The target was a BLUF domain-containing protein from Hyphomicrobiales.

Target sequence: MIYYSRNAIKELQKPIKAEVRSILDQSARNNPPLGITGALLFNGTFFAQILEGDRKAVTETFCRISNDPRHTDIVIMEMRPIDRRRFSDWCLAFAGHSDEIDQLYVKYGLTVSFNPAKMTARSLLEFVDELFEHDEYVTRPCTDHAAIAAAVRAARA

Starting minibinder sequence: SKRDELFNKIIRELEQAKATLQRLLANDSTRKEMNEAIDKSQALMFKYLAKLPLMTKKQKDQILDVIEEILAVIQDLWVKMIFANQ

This is the structural model for those sequences.
């Protein structure tokens, strides 16, 4: 599944770094037990996310995401079966500005900044693939962190 | 006792790992340095989670408190790395 939405964090008058930390916490806790992999891209205006997994798990995850007040105007770009995972885990990337990223925007017909509303699902996937060739732009909250957090909760009980 | 000696070693090593991560968070550090320190800290936390059955209840809680602090610093490092390309 691929969707984009409008980033509402600024309209809620919340600090972006704290909310990104909250998104990382929730995804690291929720996605591995459900077998969800993919990527989330964001800037000040947009979210775009790719979710891979079991059809029921992806649907339930999207329903939970759709109720999150930190974004609005959700548009599904694509929902299709896949034979093979594109992503080995769930990743996060800030679609910011650098010489490399700005050239990538131009290559994908974007003039100034990341805008998934001007992209196809295919072009978004290709953009993500090129961006993710460079580790400096991608953060992968690892499954080890979630496993350690779960073991702490179990040991406390 | 041997339990208390092991406990003190565990706390010392976990606190040292936390201090290393906090230093990388506060300073101008590379993504490679942050990721290597994160990996080492996670391996250490797994190692010492396996030793919790050897500890008293109070010792176990103290070890888990430090582990939770390390997990929080790791998340702050991830946020730092996310915004590093601004």
């Amino acid at each position: 599944m691929i969707y984009y939405s409008r980033n509402a964090i600024k309209e809620l008058q919340k600090p972006i770094k704290a909310e990104v930390r909250s998104i990382l916490d929730q995804s690291a806790r929720n996605n591995p037990p459900l077998g969800i992999t993919g990527a989330l891209l964001f800037n000040g205006t947009f979210f775009a996310q790719i979710l891979e997994g079991d059809r029921k798990a992806v649907t339930e995850t999207f329903c939970r995401i759709s109720n999150d007040p930190r974004h609005t105007d959700i548009v599904i770009m694509e929902m299709r079966p896949i034979d093979r995972r594109r992503f080995s885990d769930w990743c996060l990337a800030f679609a910011g500005h650098s010489d490399e990223i700005d050239q990538l925007y131009v290559k994908y017909g974007l003039t100034v900044s990341f805008n998934p509303a001007k992209m196809t699902a295919r072009s978004l996937l290709e953009f993500v693939d090129e961006l993710f060739e460079h580790d400096e732009y991608v953060t992968r909250p690892c499954t080890d962190h979630a496993a350690i957090a779960a073991a702490v909760r179990a040991a406390r009980a | 006792s041997k339990r208390d000696e092991l406990f003190n070693k565990i706390i010392r090593e976990l606190e040292q790992a936390k201090a290393t991560l906090q230093r990388l968070l506060a300073n101008d550090s590379t993504r490679k340095e942050m990721n290597e320190a994160i990996d080492k800290s996670q391996a250490l936390m797994f190692k010492y989670l396996a030793k919790l059955p050897l500890m008293t209840k109070k010792q176990k809680d103290q070890i888990l408190d430090v582990i939770e602090e390390i997990l929080a610093v790791i998340q702050d490092l991830w946020v730092k790395m996310i915004f590093a390309n601004q």

All structures and binding effects described here were computed, and none were measured.

For Gln75→Pro, in the binder's third helix, the model expected binding to rise. Proline kept glutamine's packing against target Arg21, Asp25 and His145 but gave up its hydrogen bond to Asp25. Binder Trp78 gained contact with target Leu24 and Ala28, so proline, which often bends helices, may have seated that ring better. This design became the running best.

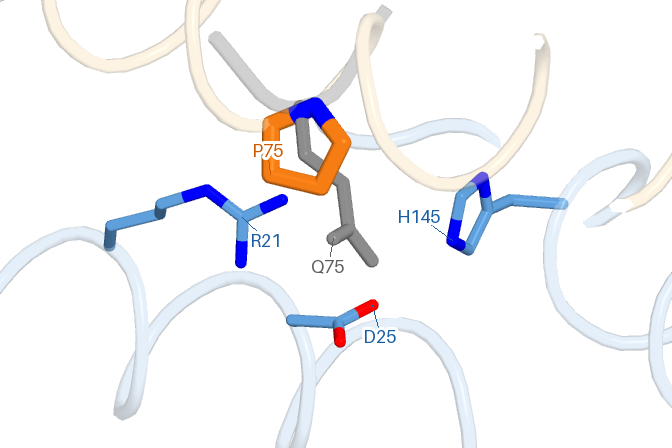
Gln75→Pro beside target Arg21, Asp25 and His145, with the old side chain gray, the new one orange and target residues blue. Here and below, any dashes link polar atoms that lie close in one sampled model; the discussion ignores those that don't recur across predictions.

The next design combined Arg31→Lys, Leu49→Lys and Phe83→Leu, and its predicted binding was far weaker than that of the running best. Lys31 lost arginine's hydrogen bond to the backbone of target Glu136, and Lys49 left target Ile148 for Ala151. Leu83 retained target Lys17 but no longer reached Val20, Phe42 or Phe94. Lost hydrophobic packing was a plausible cause.

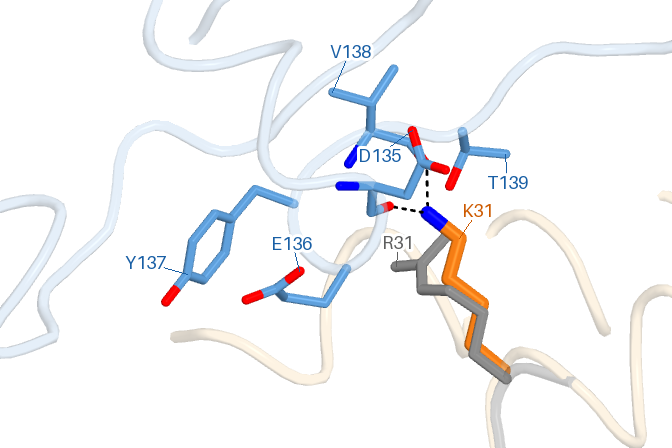
Arg31→Lys beside target residues Asp135 through Thr139.

Per the model, Phe46→Glu, Val79→Thr and Gln86→Leu together probably impaired recognition of the target. Glu46, in the second helix, put a negative charge near target Asp144, where phenylalanine had packed, and the two may have repelled. Thr79 lost target Val20 and Arg21, while Leu86 kept the contact with target Phe94.

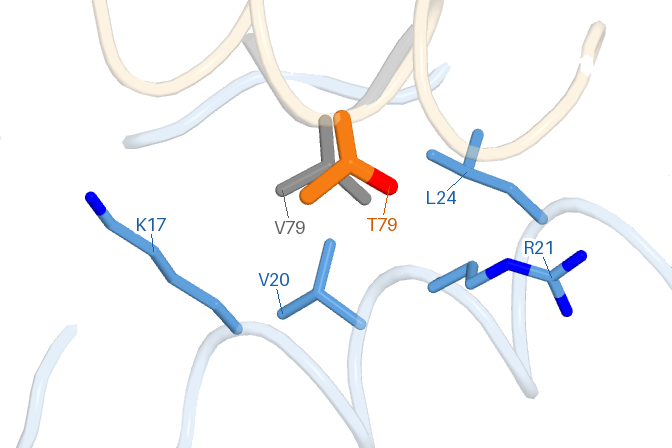
Val79→Thr beside target Lys17, Val20, Arg21 and Leu24.

For Pro75→Glu with Val79→Gln, the model expected binding to fall sharply. Glu75 no longer touched target Asp25, a like charge. Gln79 hydrogen-bonded to the backbone of target Lys17 but lost Val20 and Arg21. Binder Ala72 and Asp76 also lost contacts with Arg21, suggesting a looser fit along this stretch of helix.

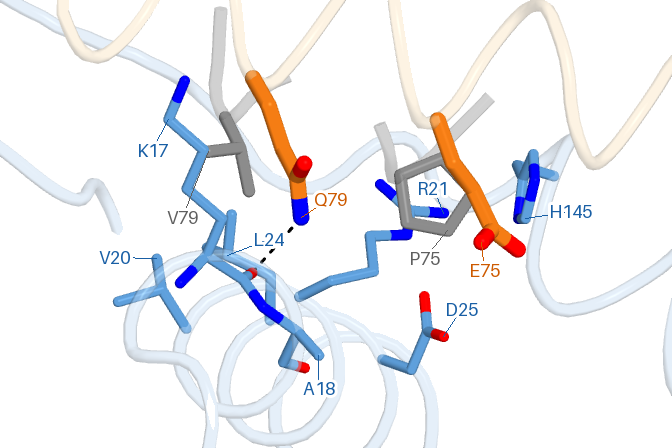
Val79→Gln and Pro75→Glu near target Lys17, Val20, Arg21, Asp25 and His145.

The design with Pro75→Asp, Val79→Ala and Asn85→Tyr had weaker predicted binding than the running best. Asp75 formed a salt bridge with target Arg21 and a hydrogen bond to His145, but binder Asp76 lost its own bridge to Arg21. Ala79 touched only target Lys17, and Tyr85, in the tail, made a backbone hydrogen bond with target His97. The new bonds apparently did not offset the losses.

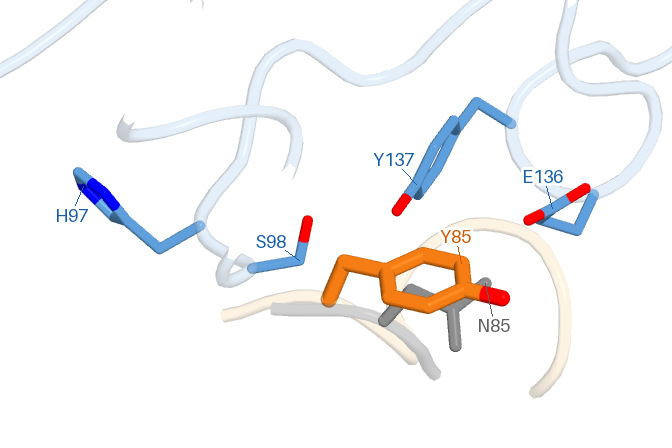
Asn85→Tyr beside target His97, Ser98, Glu136 and Tyr137.

Per the model, Arg31→Lys alone probably left recognition intact. Lysine still donated hydrogen bonds to the backbone of target Asp135 and Val138, though not Glu136. The large drop in the second design therefore more likely involved Leu49→Lys, Phe83→Leu or both. The running best kept its arginine.

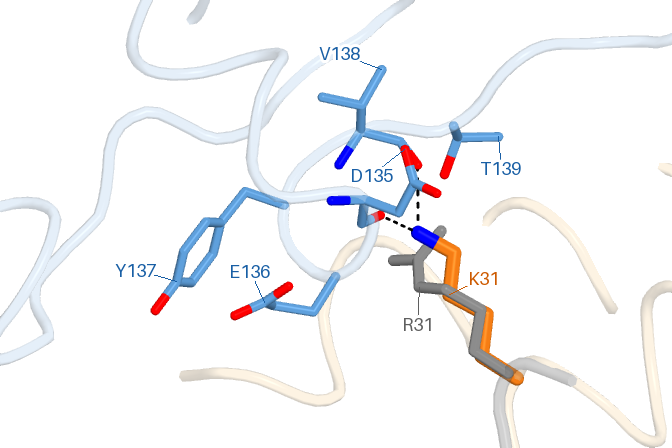
Arg31→Lys near target Asp135, Glu136 and Val138.

For Leu64→Thr, Asp65→Gln and Asp76→Tyr, the model expected binding to hold. Thr64 lost target Ala155 but hydrogen-bonded to Arg156. Gln65 and Tyr76 replaced salt bridges with hydrogen bonds, to target Arg156 and Arg21 respectively, and binder Asp61 also lost its bridge to Arg156. These arginines seemed to accept neutral polar partners, but the changes were not retained.

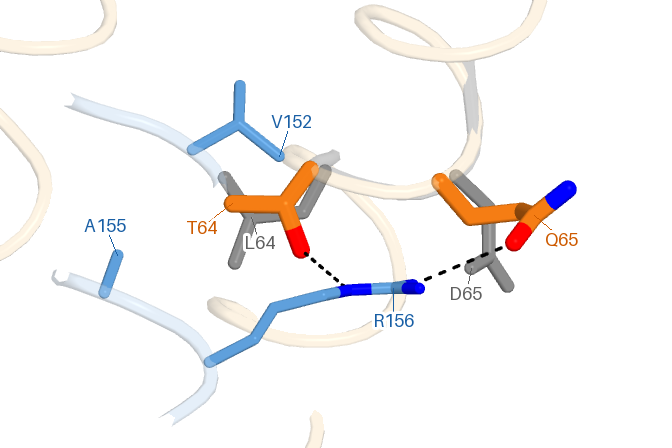
Leu64→Thr and Asp65→Gln beside target Val152, Ala155 and Arg156.

With Ile82→Arg, near the end of the third helix, predicted binding was far weaker than that of the running best. Isoleucine had rested against target Leu24, Phe42, Leu92, Phe94 and Thr139. Arginine left Leu24, Phe42 and Leu92 and hydrogen-bonded to target Thr139 and the backbone of Tyr137 and Val138. A long, charged side chain presumably fitted this largely hydrophobic site poorly, despite the added bonds.

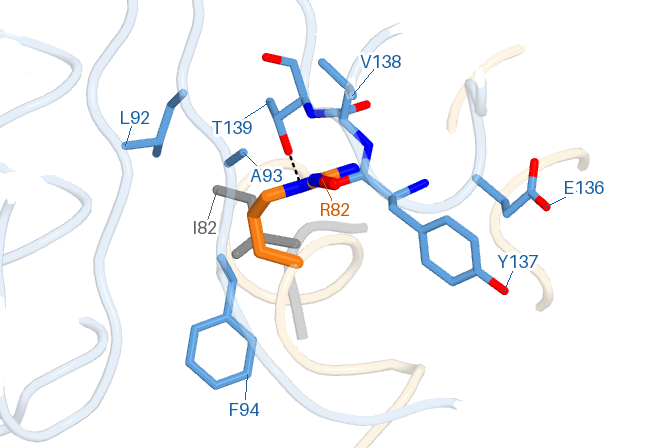
Ile82→Arg near target Leu92, Phe94, Tyr137, Val138 and Thr139.

Per the model, Arg31→Lys, Met45→Gln and Phe46→Lys together probably enhanced recognition. Lys31 only grazed the target here, and Gln45 lay against target Ile148 as methionine had. Lys46 also kept contact with Ile148 and added a salt bridge to target Asp144. Given the earlier result with Glu46, charge pairing was an attractive explanation, though it was never tested alone. All three changes entered the running best.

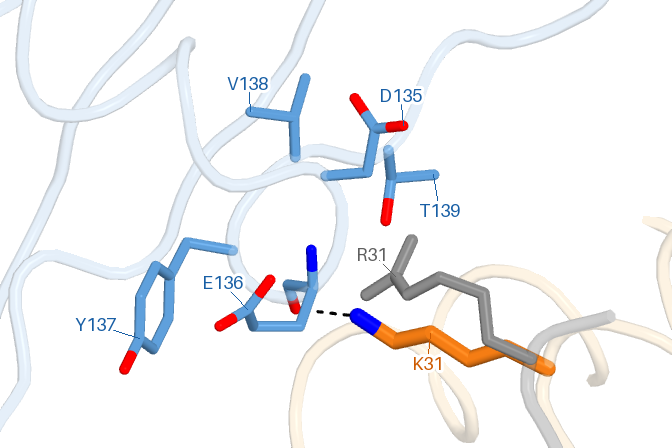
Arg31→Lys alongside target Asp135, Glu136 and Tyr137.

For Glu5→Ala, the model expected binding to stay level. Neither side chain at this position in the first helix made a lasting contact with the target, and the change was not kept.

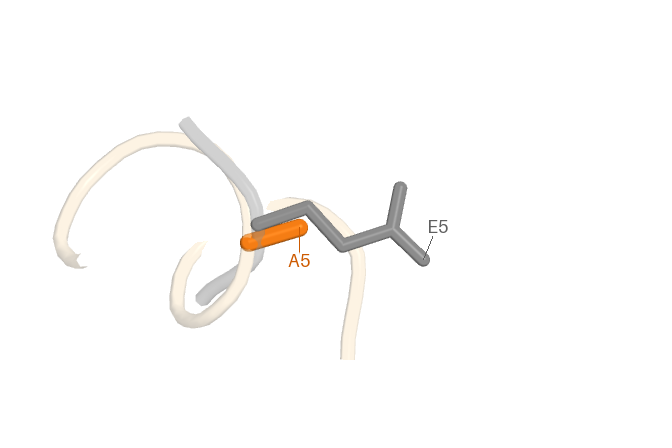
Glu5→Ala, with no target residue close enough to be drawn.

The design carrying Lys9→Gln, Gln62→Lys and Ala72→Asp had predicted binding on par with the running best, which stayed in place. Binder positions 9 and 62 had no consistent target contact before or after. Position 72 bonded to target Arg21 through its backbone, which aspartate could do as well as alanine.

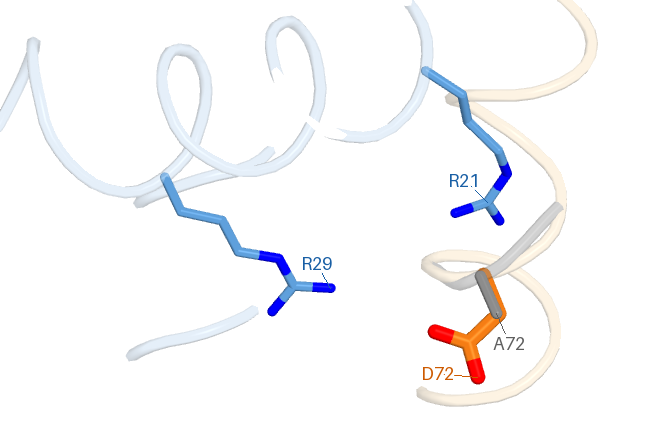
Ala72→Asp near target Arg21 and Arg29.

Per the model, Asp39→Lys probably left recognition unchanged. It reversed a charge in the second helix, but neither residue engaged the target consistently. Asp39 was retained.

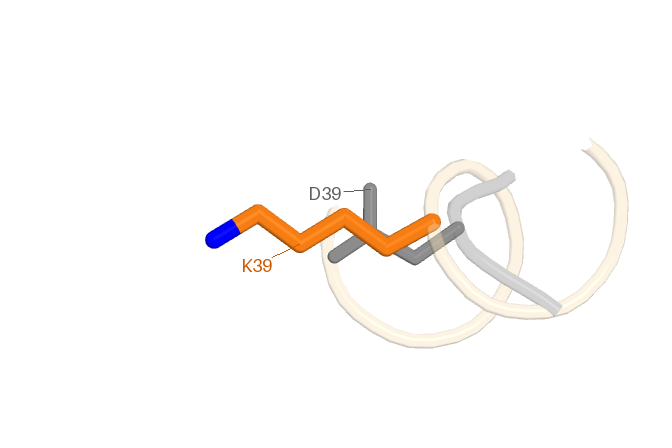
Asp39→Lys, with no target residue near enough to appear.

For Lys31→Phe, Leu64→Asp and Glu68→Ser, the model expected a large fall in binding. Phe31 lay against target Asp135, Glu136 and Val138. Asp64 kept target Val152 but lost Ala155 and Arg156, while the short Ser68 gave up the salt bridge to Arg156 and most contact with Val152. Binder Lys60 and Asp61 also let go of Ala155 and Arg156, so a weakened hold on this target helix may have been responsible.

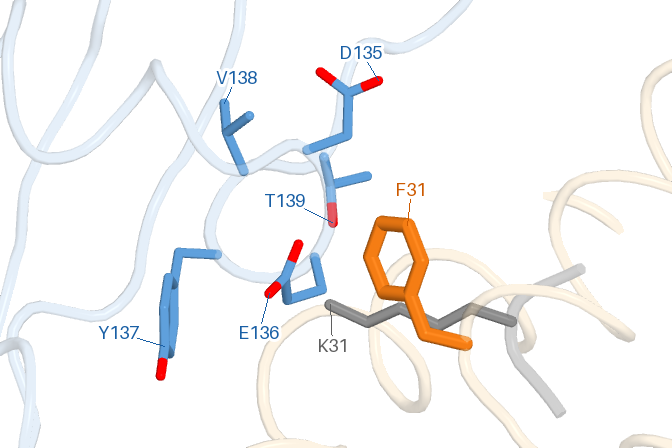
Lys31→Phe beside target Asp135, Glu136 and Val138.

The design with Ile82→Thr and Gln86→Met had stronger predicted binding than the running best. Threonine, small and branched like isoleucine, lost target Leu24 but stayed against Phe42 and Leu92 and added a hydrogen bond to Thr139. Unlike arginine, it gained a polar partner without leaving the site. Met86 put a nonpolar side chain against target Phe94, where glutamine had been, and binder Gln42 gained hydrogen bonds to target Thr143 and the backbone of Asp144. Either change could have helped, and both were carried forward.

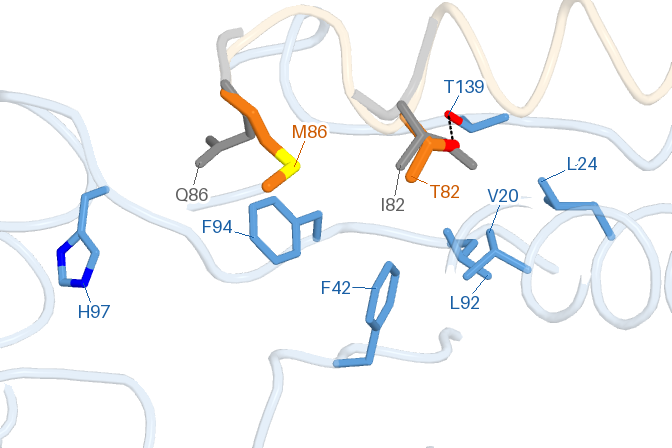
Ile82→Thr and Gln86→Met near target Phe42, Leu92, Phe94 and Thr139.

Per the model, Lys31→Asp, Pro75→Arg and Asn85→Asp probably impaired recognition severely. In the running best, Lys31 and Asn85 hydrogen-bonded to target backbone, the first at Asp135 and Val138 and the second at Glu136. Both aspartates lost those bonds, perhaps because a carboxylate cannot donate to a carbonyl and this loop was already acidic. Arg75 formed a salt bridge with target Asp25 but left Arg21 and His145.

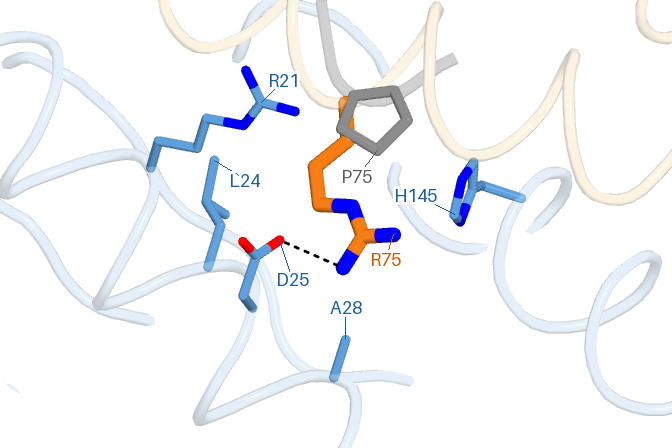
Pro75→Arg near target Arg21, Asp25 and His145.

For Lys60→Trp, Glu68→Trp and Trp78→Phe, the model expected binding to drop steeply. Trp60 preserved the contacts with target Ala155, but Trp68 could not form the salt bridge to Arg156. The smaller Phe78 lost target Leu24, Ala28 and His145. The binder also shifted on the target and its Gln42 lost hydrogen bonds, so the effect seemed to spread beyond the changed positions.

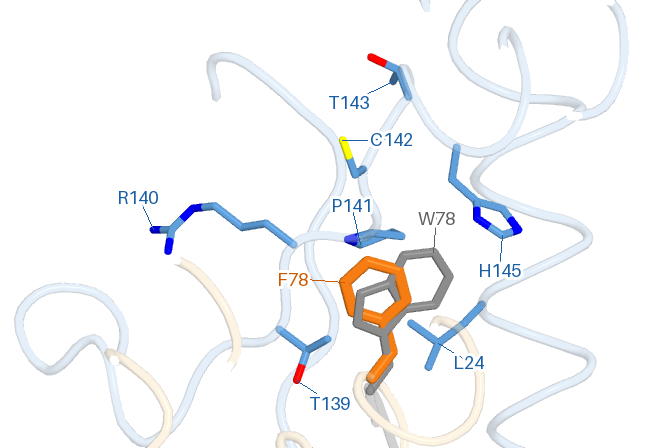
Trp78→Phe near target Leu24, Thr139, Pro141, Cys142 and His145.

With Leu49→Ile, predicted binding matched that of the running best. Isoleucine kept target Ala151 and lost Ile148, suggesting that this second-helix contact with Ile148 was dispensable. Leucine stayed.

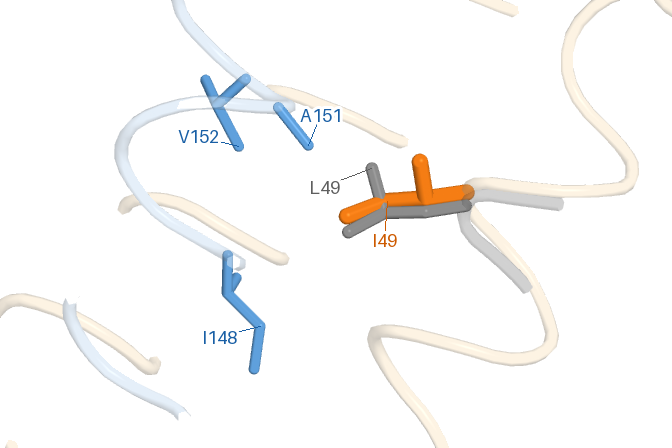
Leu49→Ile beside target Ile148, Ala151 and Val152.

Per the model, Val79→Ala with Phe83→Met probably left recognition intact. Ala79 lost target Lys17, and Met83 lost target Val20 and Phe42. Binder Thr82 and Met86 picked up Val20 and Phe42 respectively, which may have compensated. Neither change was kept.

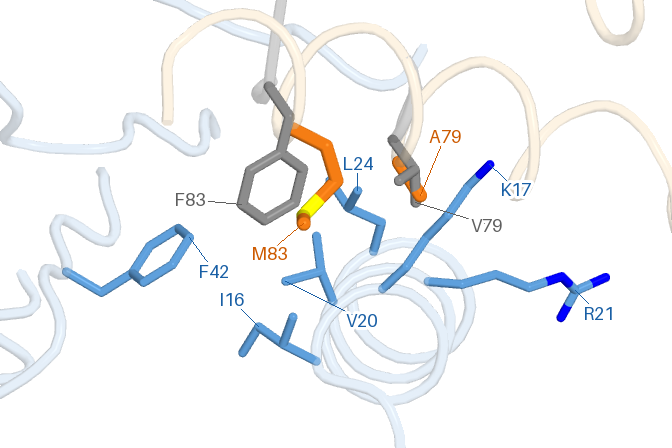
Val79→Ala and Phe83→Met near target Lys17, Val20, Arg21 and Phe42.

The best design overall carried Arg31→Lys, Met45→Gln, Phe46→Lys, Gln75→Pro, Ile82→Thr and Gln86→Met. Its predicted binding was far stronger than that of the starting design, and its interface was modelled with confidence.

Final sequence: SKRDELFNKIIRELEQAKATLQRLLANDSTKKEMNEAIDKSQALQKKYLAKLPLMTKKQKDQILDVIEEILAVIPDLWVKMTFANM

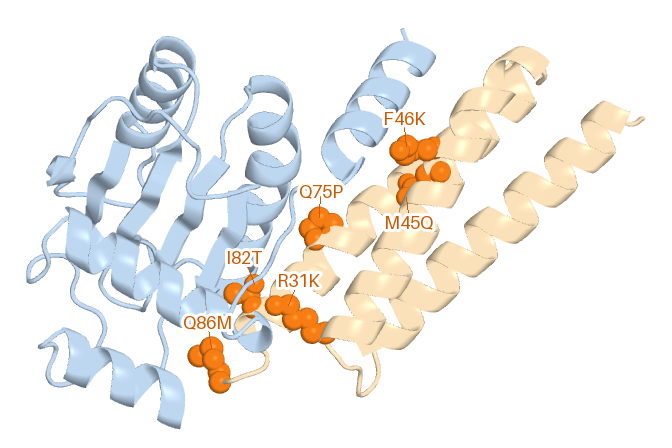
The final complex, with the target pale blue, the binder pale orange and side chains that differ from the start shown as orange spheres.

The predictions favored an interface carried mainly by the binder's third helix, with proline at 75 and a compact residue at 82 against target Phe42 and Leu92, ideally threonine bonding to Thr139. Those were the clearest preferences, since single changes favored proline over glutamine at 75 and strongly disfavored arginine at 82. Changes made in groups suggested keeping the broad ring of Trp78, nonpolar cover for target Val20, Phe42 and Phe94 from binder positions 82, 83 and 86, and Glu68 paired with target Arg156. In the second helix, they favored lysine at 46 opposite target Asp144 and a hydrogen-bond donor such as lysine or arginine at 31. Charged residues at 75 and acidic ones at 31, 46, 64 or 85 appeared only in designs predicted to bind less well, whereas the changes tried at 5, 9, 39 and 62 made little difference.